Q: The target is a polymerase nucleotidyl transferase domain-containing protein from Clostridia: MNVNEVIEKAAALCRKYSAKEIILFGSRAKGTETERSDIDIAVSGVQDFGQLEEEIDALPTLYTVDLVNIDTCGNQLLKEDIEKYGRKI

The starting binder is an antibody Fv: VH: QVQLVQSGAEVKKPGSSVKVSCKASGGIRVSSRSSWVRQAPGQGLEYLGYINAKDGSANYNEKFKGRVTITADKSTSTAYMELSSLRSEDTAVYYCARYAKVEEDEPTVELVWGQGTMVTVSS VL: DVVMTQSPLSLPVTLGQPASISCRSSQSYVLANGETSLNWFQQRPGQSPRRLIYKVSNRDSGVPDRFSGSGSGTDFTLKISRVEAEDVGVYYCMQMGNNHYTFGQGTKLEIK

In silico complex, binder last:
Amino acid sequence: MNVNEVIEKAAALCRKYSAKEIILFGSRAKGTETERSDIDIAVSGVQDFGQLEEEIDALPTLYTVDLVNIDTCGNQLLKEDIEKYGRKI
Amino acid sequence: QVQLVQSGAEVKKPGSSVKVSCKASGGIRVSSRSSWVRQAPGQGLEYLGYINAKDGSANYNEKFKGRVTITADKSTSTAYMELSSLRSEDTAVYYCARYAKVEEDEPTVELVWGQGTMVTVSS
Amino acid sequence: DVVMTQSPLSLPVTLGQPASISCRSSQSYVLANGETSLNWFQQRPGQSPRRLIYKVSNRDSGVPDRFSGSGSGTDFTLKISRVEAEDVGVYYCMQMGNNHYTFGQGTKLEIK
Repeated sequence: MNVNEVIEKAAALCRKYSAKEIILFGSRAKGTETERSDIDIAVSGVQDFGQLEEEIDALPTLYTVDLVNIDTCGNQLLKEDIEKYGRKI
Repeated sequence: QVQLVQSGAEVKKPGSSVKVSCKASGGIRVSSRSSWVRQAPGQGLEYLGYINAKDGSANYNEKFKGRVTITADKSTSTAYMELSSLRSEDTAVYYCARYAKVEEDEPTVELVWGQGTMVTVSS
Repeated sequence: DVVMTQSPLSLPVTLGQPASISCRSSQSYVLANGETSLNWFQQRPGQSPRRLIYKVSNRDSGVPDRFSGSGSGTDFTLKISRVEAEDVGVYYCMQMGNNHYTFGQGTKLEIK
């Protein structure tokens, strides 16, 4: 899978778990990514986050997909980055 | 292809601790989650918990909460399971499991297991 | 405190005949999206466990199509359409949900 296909499949999994918001953030949202950059996705409103995380983890891709739960995130700098540069997907 | 290699067998005294390692090898990436399961001789499987190496978060079976600690070293692709306050009933084979990911052209994912680590707790 | 109960605990089968293993949970763990994380594992003699089925009915990579899973709620079944000699071993169901991770007690499949 290419990077866009991985992002699409990860977003579909987030929707399957009823995410209210699905936000691409980090280098790929800022346009500073390299080809091998992580795929950073933040979600809100997911009740079964651990199961979503497992399905994301099991995607057949060599890209690293980092999943952040906005509802439980205590990192203020990360939250500010998501608000400023994040893109809804 | 990808192997999960666990540390060797250990003999421990009651009240001590054991730390079992699980290292991913081969040229193929493994997922961030490392799961741990044990099996006492002649008995069934028991789930201990898992760790996500990306953020170090761990999730434990309530049965072992307070005695089990699962950690990971991302730089070496190694996960660890530590069980403290050992008792004779902790004598078991301990297994780790992770998803192995192969081939970019036809990417596949497979849940792979370590060879098991026998931990014997005896006086 | 979820209990997973397998039946039978011992299953002698003639080569080429079908086999069926039941798994019943004391508590349903249906995810918010309606799915159930109910897995089946096989352990051949002297080997590490192997996952056969995930999410009730999905075969893992490399698992022969003679293995199938079904069920819902608290009642689940693993079927082997034609037992082969390599199928000897112990079979476990497992339910995951909300930090509850419980294996059944195992079903030992033997060739008679």

Where do they meet?

A: The site centres on an acidic target helix carrying E53, E54, E55 and D57, flanked by K16, Y17 and D48 on one side and the P60–T64 loop and D66 on the other. Binder residues take H: or L: for heavy or light chain, target residues have no prefix, and numbering is sequential along each chain. All structures and outcomes here are computed, not measured.

Q: The first round is L:A32P, in CDR-L1, where the alanine's backbone hydrogen-bonds to D48. What happens?

A: The ranking hardly moves, so alanine stays. Proline lacks the backbone NH to donate that bond, but rests against Y17, Q47 and D48, perhaps an even trade.

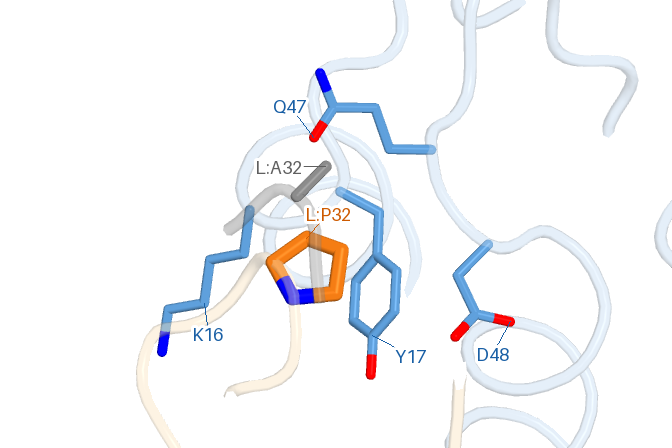
L:A32P beside K16, Y17, Q47 and D48, with the old side chain gray, the new orange and target residues blue. Throughout, dashed lines are the polar contacts of just the one model drawn; the description keeps to bonds found in a majority of the models.

Q: H:R33, in CDR-H1, forms salt bridges with E53 and E54 and hydrogen bonds with G50 and D57. What about H:R33Q?

A: It ranks far worse. No reliable pose emerges, so the new contacts are unknown, but losing a positive charge against this acidic helix is a plausible cause.

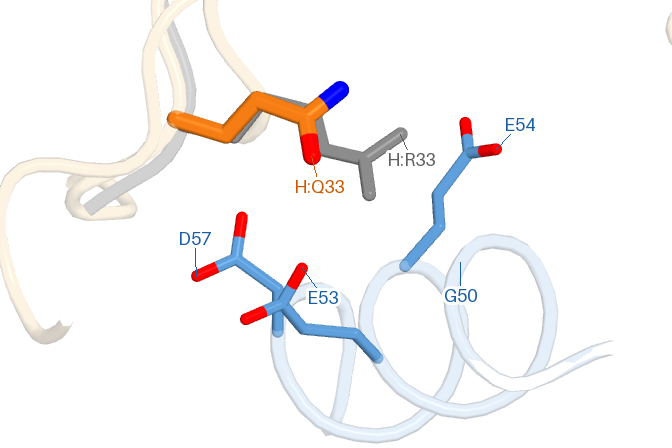
H:R33Q laid onto the earlier pose, near G50, E53, E54 and D57.

Q: And L:L31H, replacing a CDR-L1 leucine that lies against D48 and Q51?

A: The modelled interface deteriorates. Histidine keeps both contacts and adds a hydrogen bond to D48, so nothing local explains it, though some CDR-H3 contact with A58 and P60 disappears.

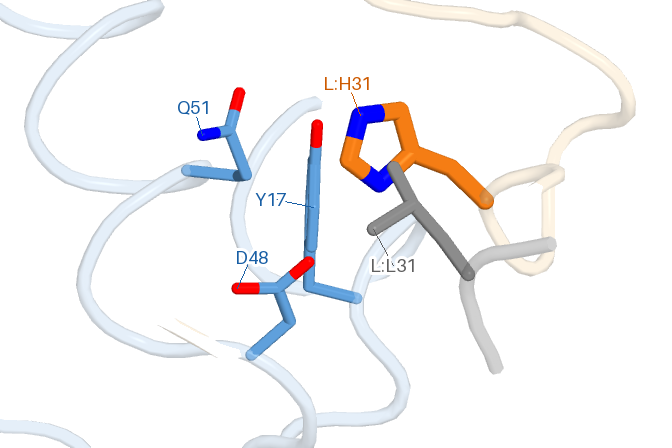
L:L31H with Y17, D48 and Q51.

Q: H:T108, in CDR-H3, only grazes P60. What does H:T108Y do?

A: Predicted binding is essentially unchanged, and the swap is dropped. Tyrosine also just skims P60, suggesting its ring finds little to engage.

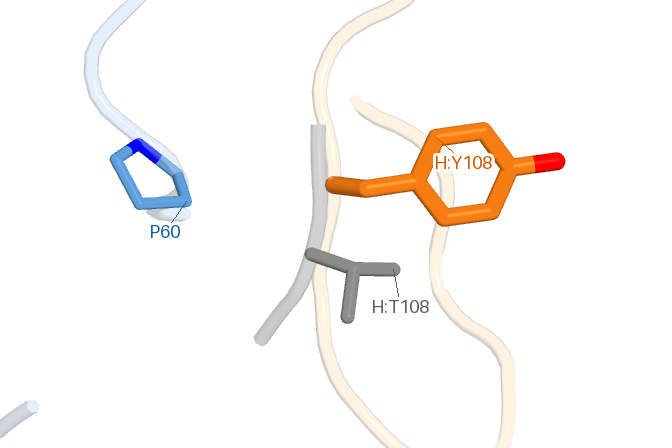
H:T108Y beside P60.

Q: Its neighbour H:V109 sits against A58 and P60. How does H:V109E fare?

A: It is predicted to diminish binding sharply. Glutamate touches D57 and A58 and leaves P60. A negative charge probably suits neither the nonpolar patch nor the adjacent aspartate.

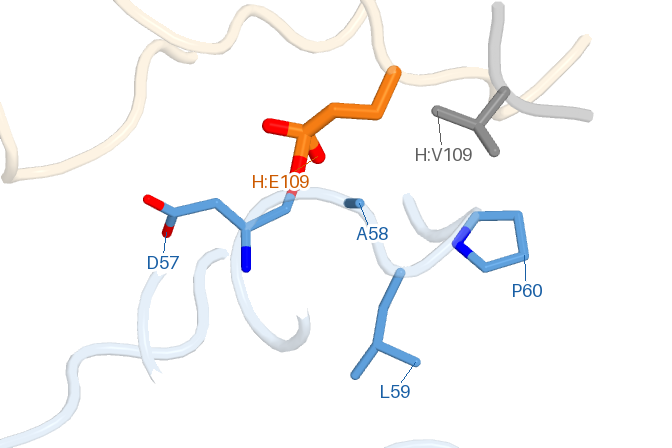
H:V109E with D57, A58, L59 and P60.

Q: What about H:R33K, at the arginine spanning G50, E53, E54 and D57?

A: That ranks worse. Lysine retains only the E54 salt bridge. Charge alone seems insufficient, since arginine's broad guanidinium group can reach more partners at once.

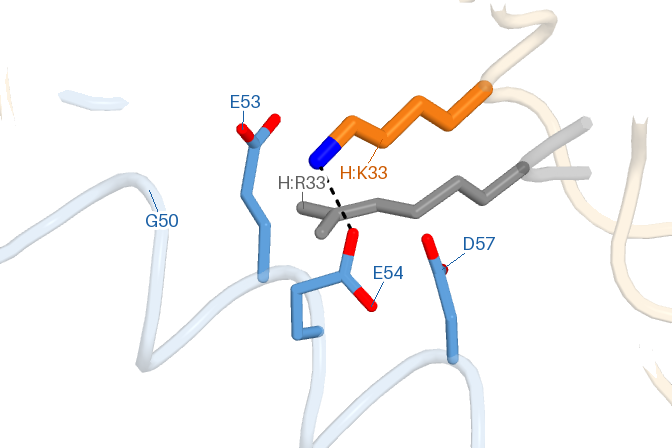
H:R33K among G50, E53, E54 and D57.

Q: H:R29, in CDR-H1, leans on L62 and hydrogen-bonds to its backbone and to T64. And H:R29H?

A: It comes out about level, so arginine remains. Histidine preserves the L62 interactions without the T64 bond, which therefore looks dispensable.

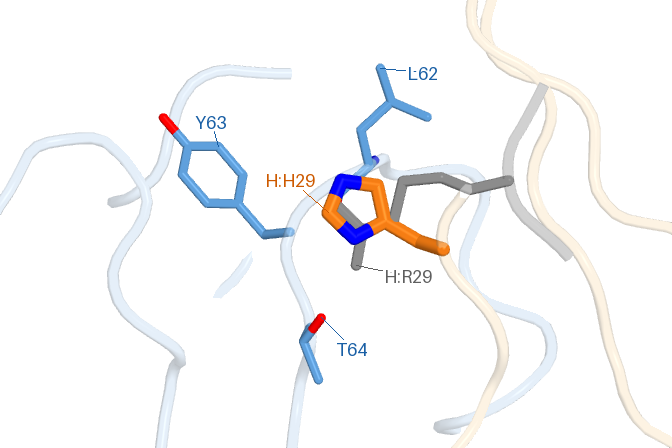
H:R29H near L62, Y63 and T64.

Q: Next is H:Y99H, in CDR-H3. The tyrosine hydrogen-bonds to E54 and lies across E54 and A58.

A: Predicted binding diminishes. Histidine touches D57 and A58 but loses E54, probably because it lacks the reach of tyrosine's hydroxyl.

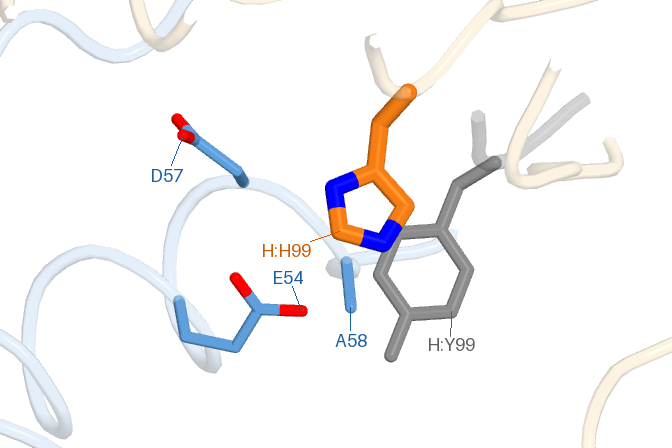
H:Y99H with E54, D57 and A58.

Q: This round combines H:P107V in CDR-H3 with L:N99S and L:Y101R in CDR-L3. The proline brushes P60, and the other two have no consistent target contact. The result?

A: The modelled interface improves, and all three swaps enter the best design so far. H:V107 nestles against P60, T61 and L62, L:R101 forms a salt bridge with E54, and L:S99 still has no regular partner. Both the loop contact and the charge pair could help, but their contributions cannot be separated.

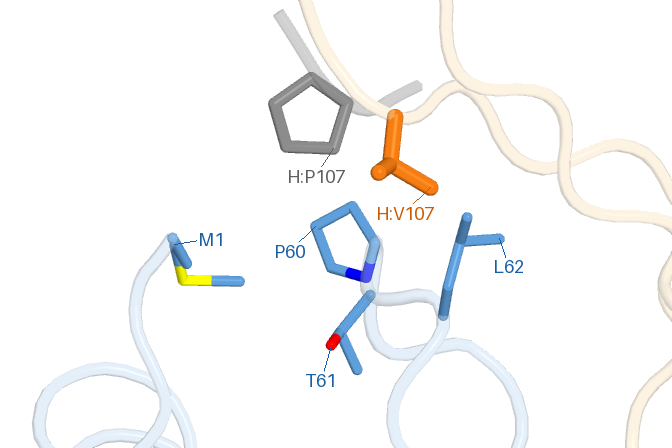
H:P107V with M1, P60, T61 and L62.

Q: What about H:S32R, H:R33H and H:V109Y together? The serine skims D57 and D66, the arginine now pairs with E54 and D57, and the valine meets A58 and P60.

A: They rank far worse than the best design so far. H:R32 gains a salt bridge with D66, but H:H33 has none, only touching E53 and hydrogen-bonding to D57. H:Y109 keeps A58 without P60. Losing H:R33 is a likely contributor, given the earlier single swaps.

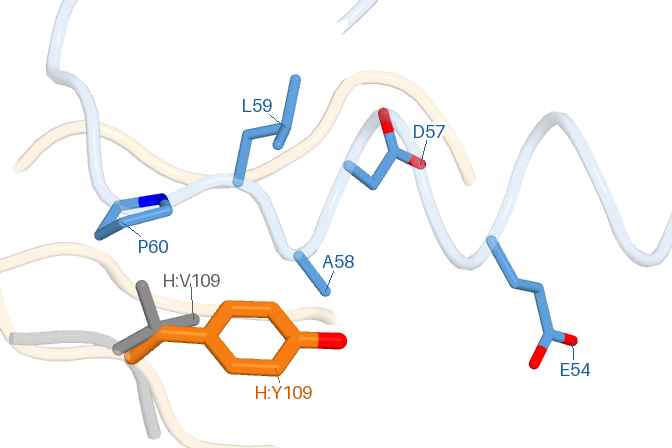
H:V109Y near E54, D57, A58, L59 and P60.

Q: L:N33, in CDR-L1, makes only glancing contact with K16 and Y17. What comes of L:N33D?

A: It is predicted to boost binding and is carried forward. Aspartate forms a salt bridge with K16, taking over from L:E35, while L:Y29 gains a hydrogen bond to D48. These gains apparently outweigh the aspartate's closeness to negatively charged E55.

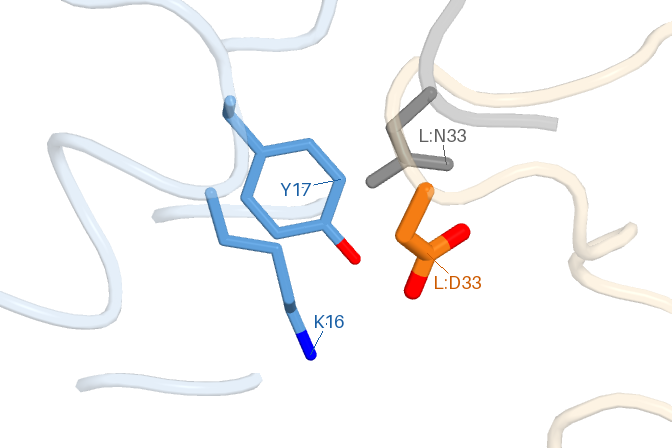
L:N33D beside K16 and Y17.

Q: And H:R33Y, with the arginine resting on E53 and bridging to E54 and D57?

A: The modelled interface deteriorates. The binder shifts, and tyrosine lies along E53, E54 and D57, hydrogen-bonding to E53 and the G50 backbone. Neutral contacts seem a poor substitute for arginine's salt bridges.

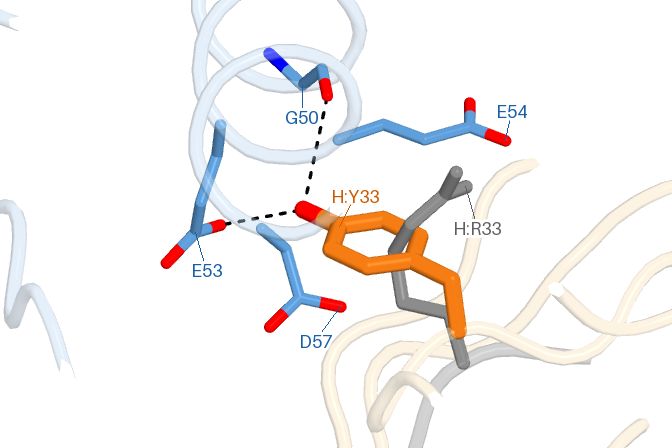
H:R33Y near G50, E53, E54 and D57, with the old binder laid onto the new pose.

Q: L:Y29, in CDR-L1, has that hydrogen bond to D48. How does L:Y29F compare?

A: It ranks worse. Phenylalanine makes no lasting target contact. Since the side chains differ only by a hydroxyl, the bond to D48 probably matters.

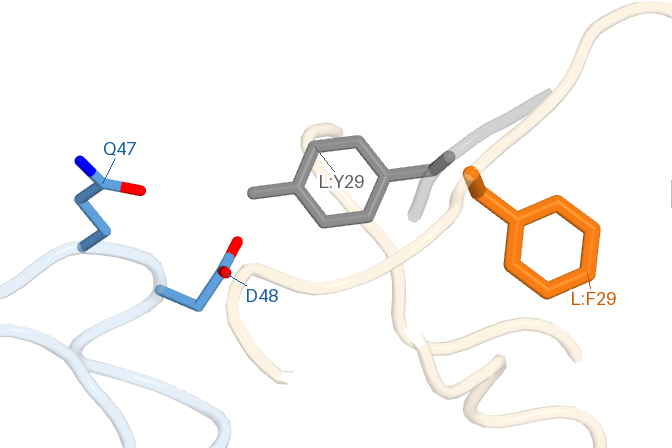
L:Y29F beside Q47 and D48.

Q: Now H:D55K, L:N98D and L:R101M. The CDR-H2 aspartate grazes V68, N69, C73 and L78, the CDR-L3 asparagine brushes Q47, and the arginine pairs with E54.

A: Predicted binding diminishes greatly. H:K55 gains a salt bridge with E53 and a hydrogen bond to the L67 backbone, but L:D98 puts negative charge near D48, and L:M101 loses E54. The light-chain swaps look ill suited to an acidic surface, though no single swap can be blamed.

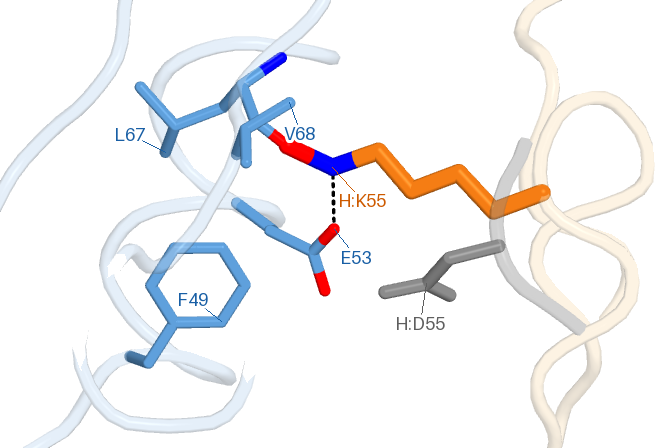
H:D55K near F49, E53, L67 and V68, with the old binder laid onto the new pose.

Q: H:V107 covers P60, T61 and L62. What does H:V107M change?

A: The ranking holds about steady, and valine stays. Methionine meets the same residues, so its extra length seems to add nothing.

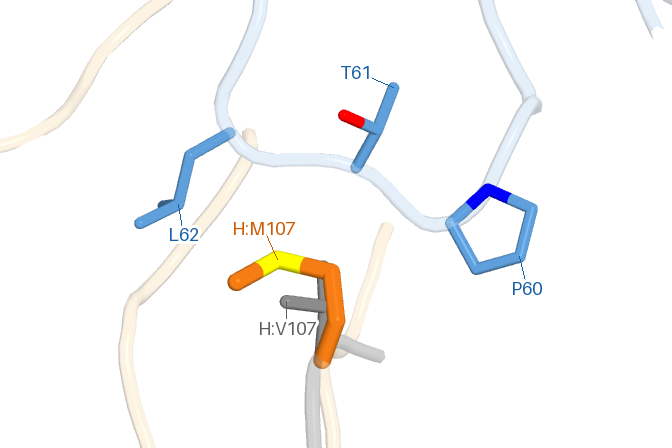
H:V107M with P60, T61 and L62.

Q: H:K54, in CDR-H2, contacts F25, D66 and V68 and forms a salt bridge with D40. What about H:K54V?

A: It ranks better and becomes the best design so far. Valine touches only D66, so the local contacts don't explain the gain. Across the interface, L:Y29 settles against D48 and L:D33 hydrogen-bonds to Y17, so the shorter side chain may let the binder seat better.

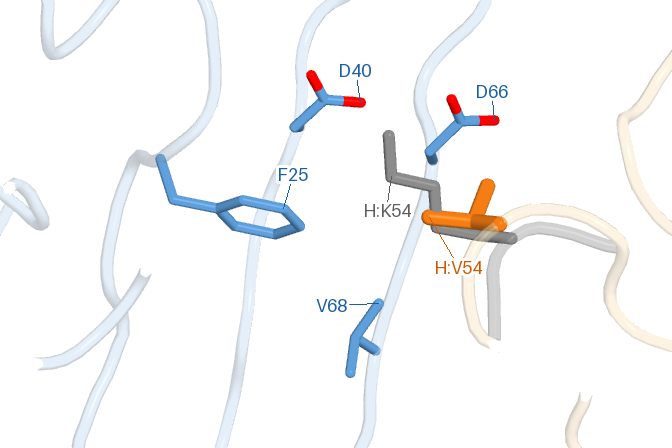
H:K54V with F25, D40, D66 and V68.

Q: H:R29 now sits near R36, another positive charge. How does H:R29W do?

A: The modelled interface deteriorates badly. Tryptophan scarcely reaches T64, and the bond between L:D33 and Y17 disappears. Histidine was tolerated earlier, so bulk may be the trouble, but the contacts don't account for so large a drop.

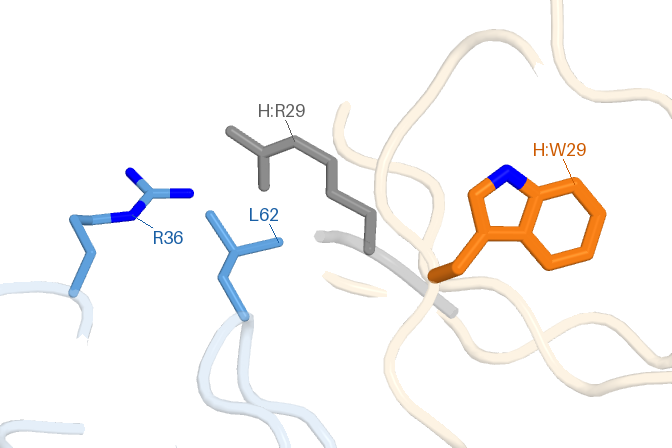
H:R29W near R36 and L62.

Q: Which design is best overall?

A: The one carrying H:K54V, H:P107V, L:N33D, L:N99S and L:Y101R. It ranks far better than the start, and its interface is confidently predicted. Its sequence is: VH: QVQLVQSGAEVKKPGSSVKVSCKASGGIRVSSRSSWVRQAPGQGLEYLGYINAVDGSANYNEKFKGRVTITADKSTSTAYMELSSLRSEDTAVYYCARYAKVEEDEVTVELVWGQGTMVTVSS VL: DVVMTQSPLSLPVTLGQPASISCRSSQSYVLADGETSLNWFQQRPGQSPRRLIYKVSNRDSGVPDRFSGSGSGTDFTLKISRVEAEDVGVYYCMQMGNSHRTFGQGTKLEIK

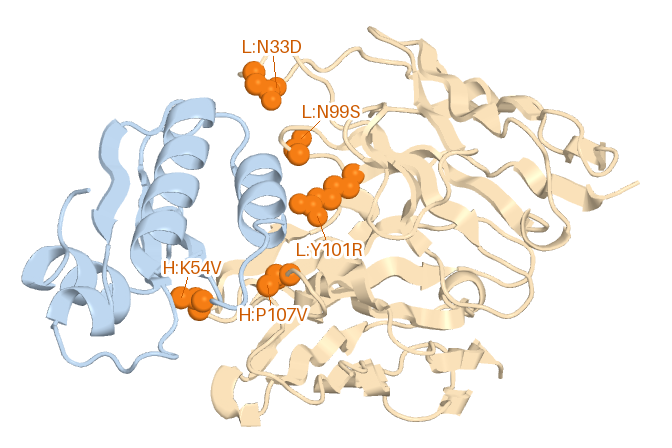
The final complex, with the target pale blue, the binder pale orange and side chains that differ from the start as orange spheres.

Q: So what does this target want from a binder?

A: At the acidic helix, the predictions favor positive charge and long-reaching hydrogen-bond donors. H:R33 is the clearest case, outranking glutamine, lysine and tyrosine, while H:Y99 and L:R101 also engage E54.

Along A58–L62 they favor nonpolar side chains: valine or methionine at H:107, and valine at H:109. On the opposite flank, they prefer L:Y29's hydroxyl for D48, L:L31 against D48 and Q51, and L:D33 facing K16. Compact valine is preferred over lysine at H:54, for uncertain reasons.

They argue against replacing H:R33, or putting glutamate at H:109 or tryptophan at H:29. More generally, charge appears to need a local match, with an added acid favored beside K16 but probably best kept away from D57 and D48.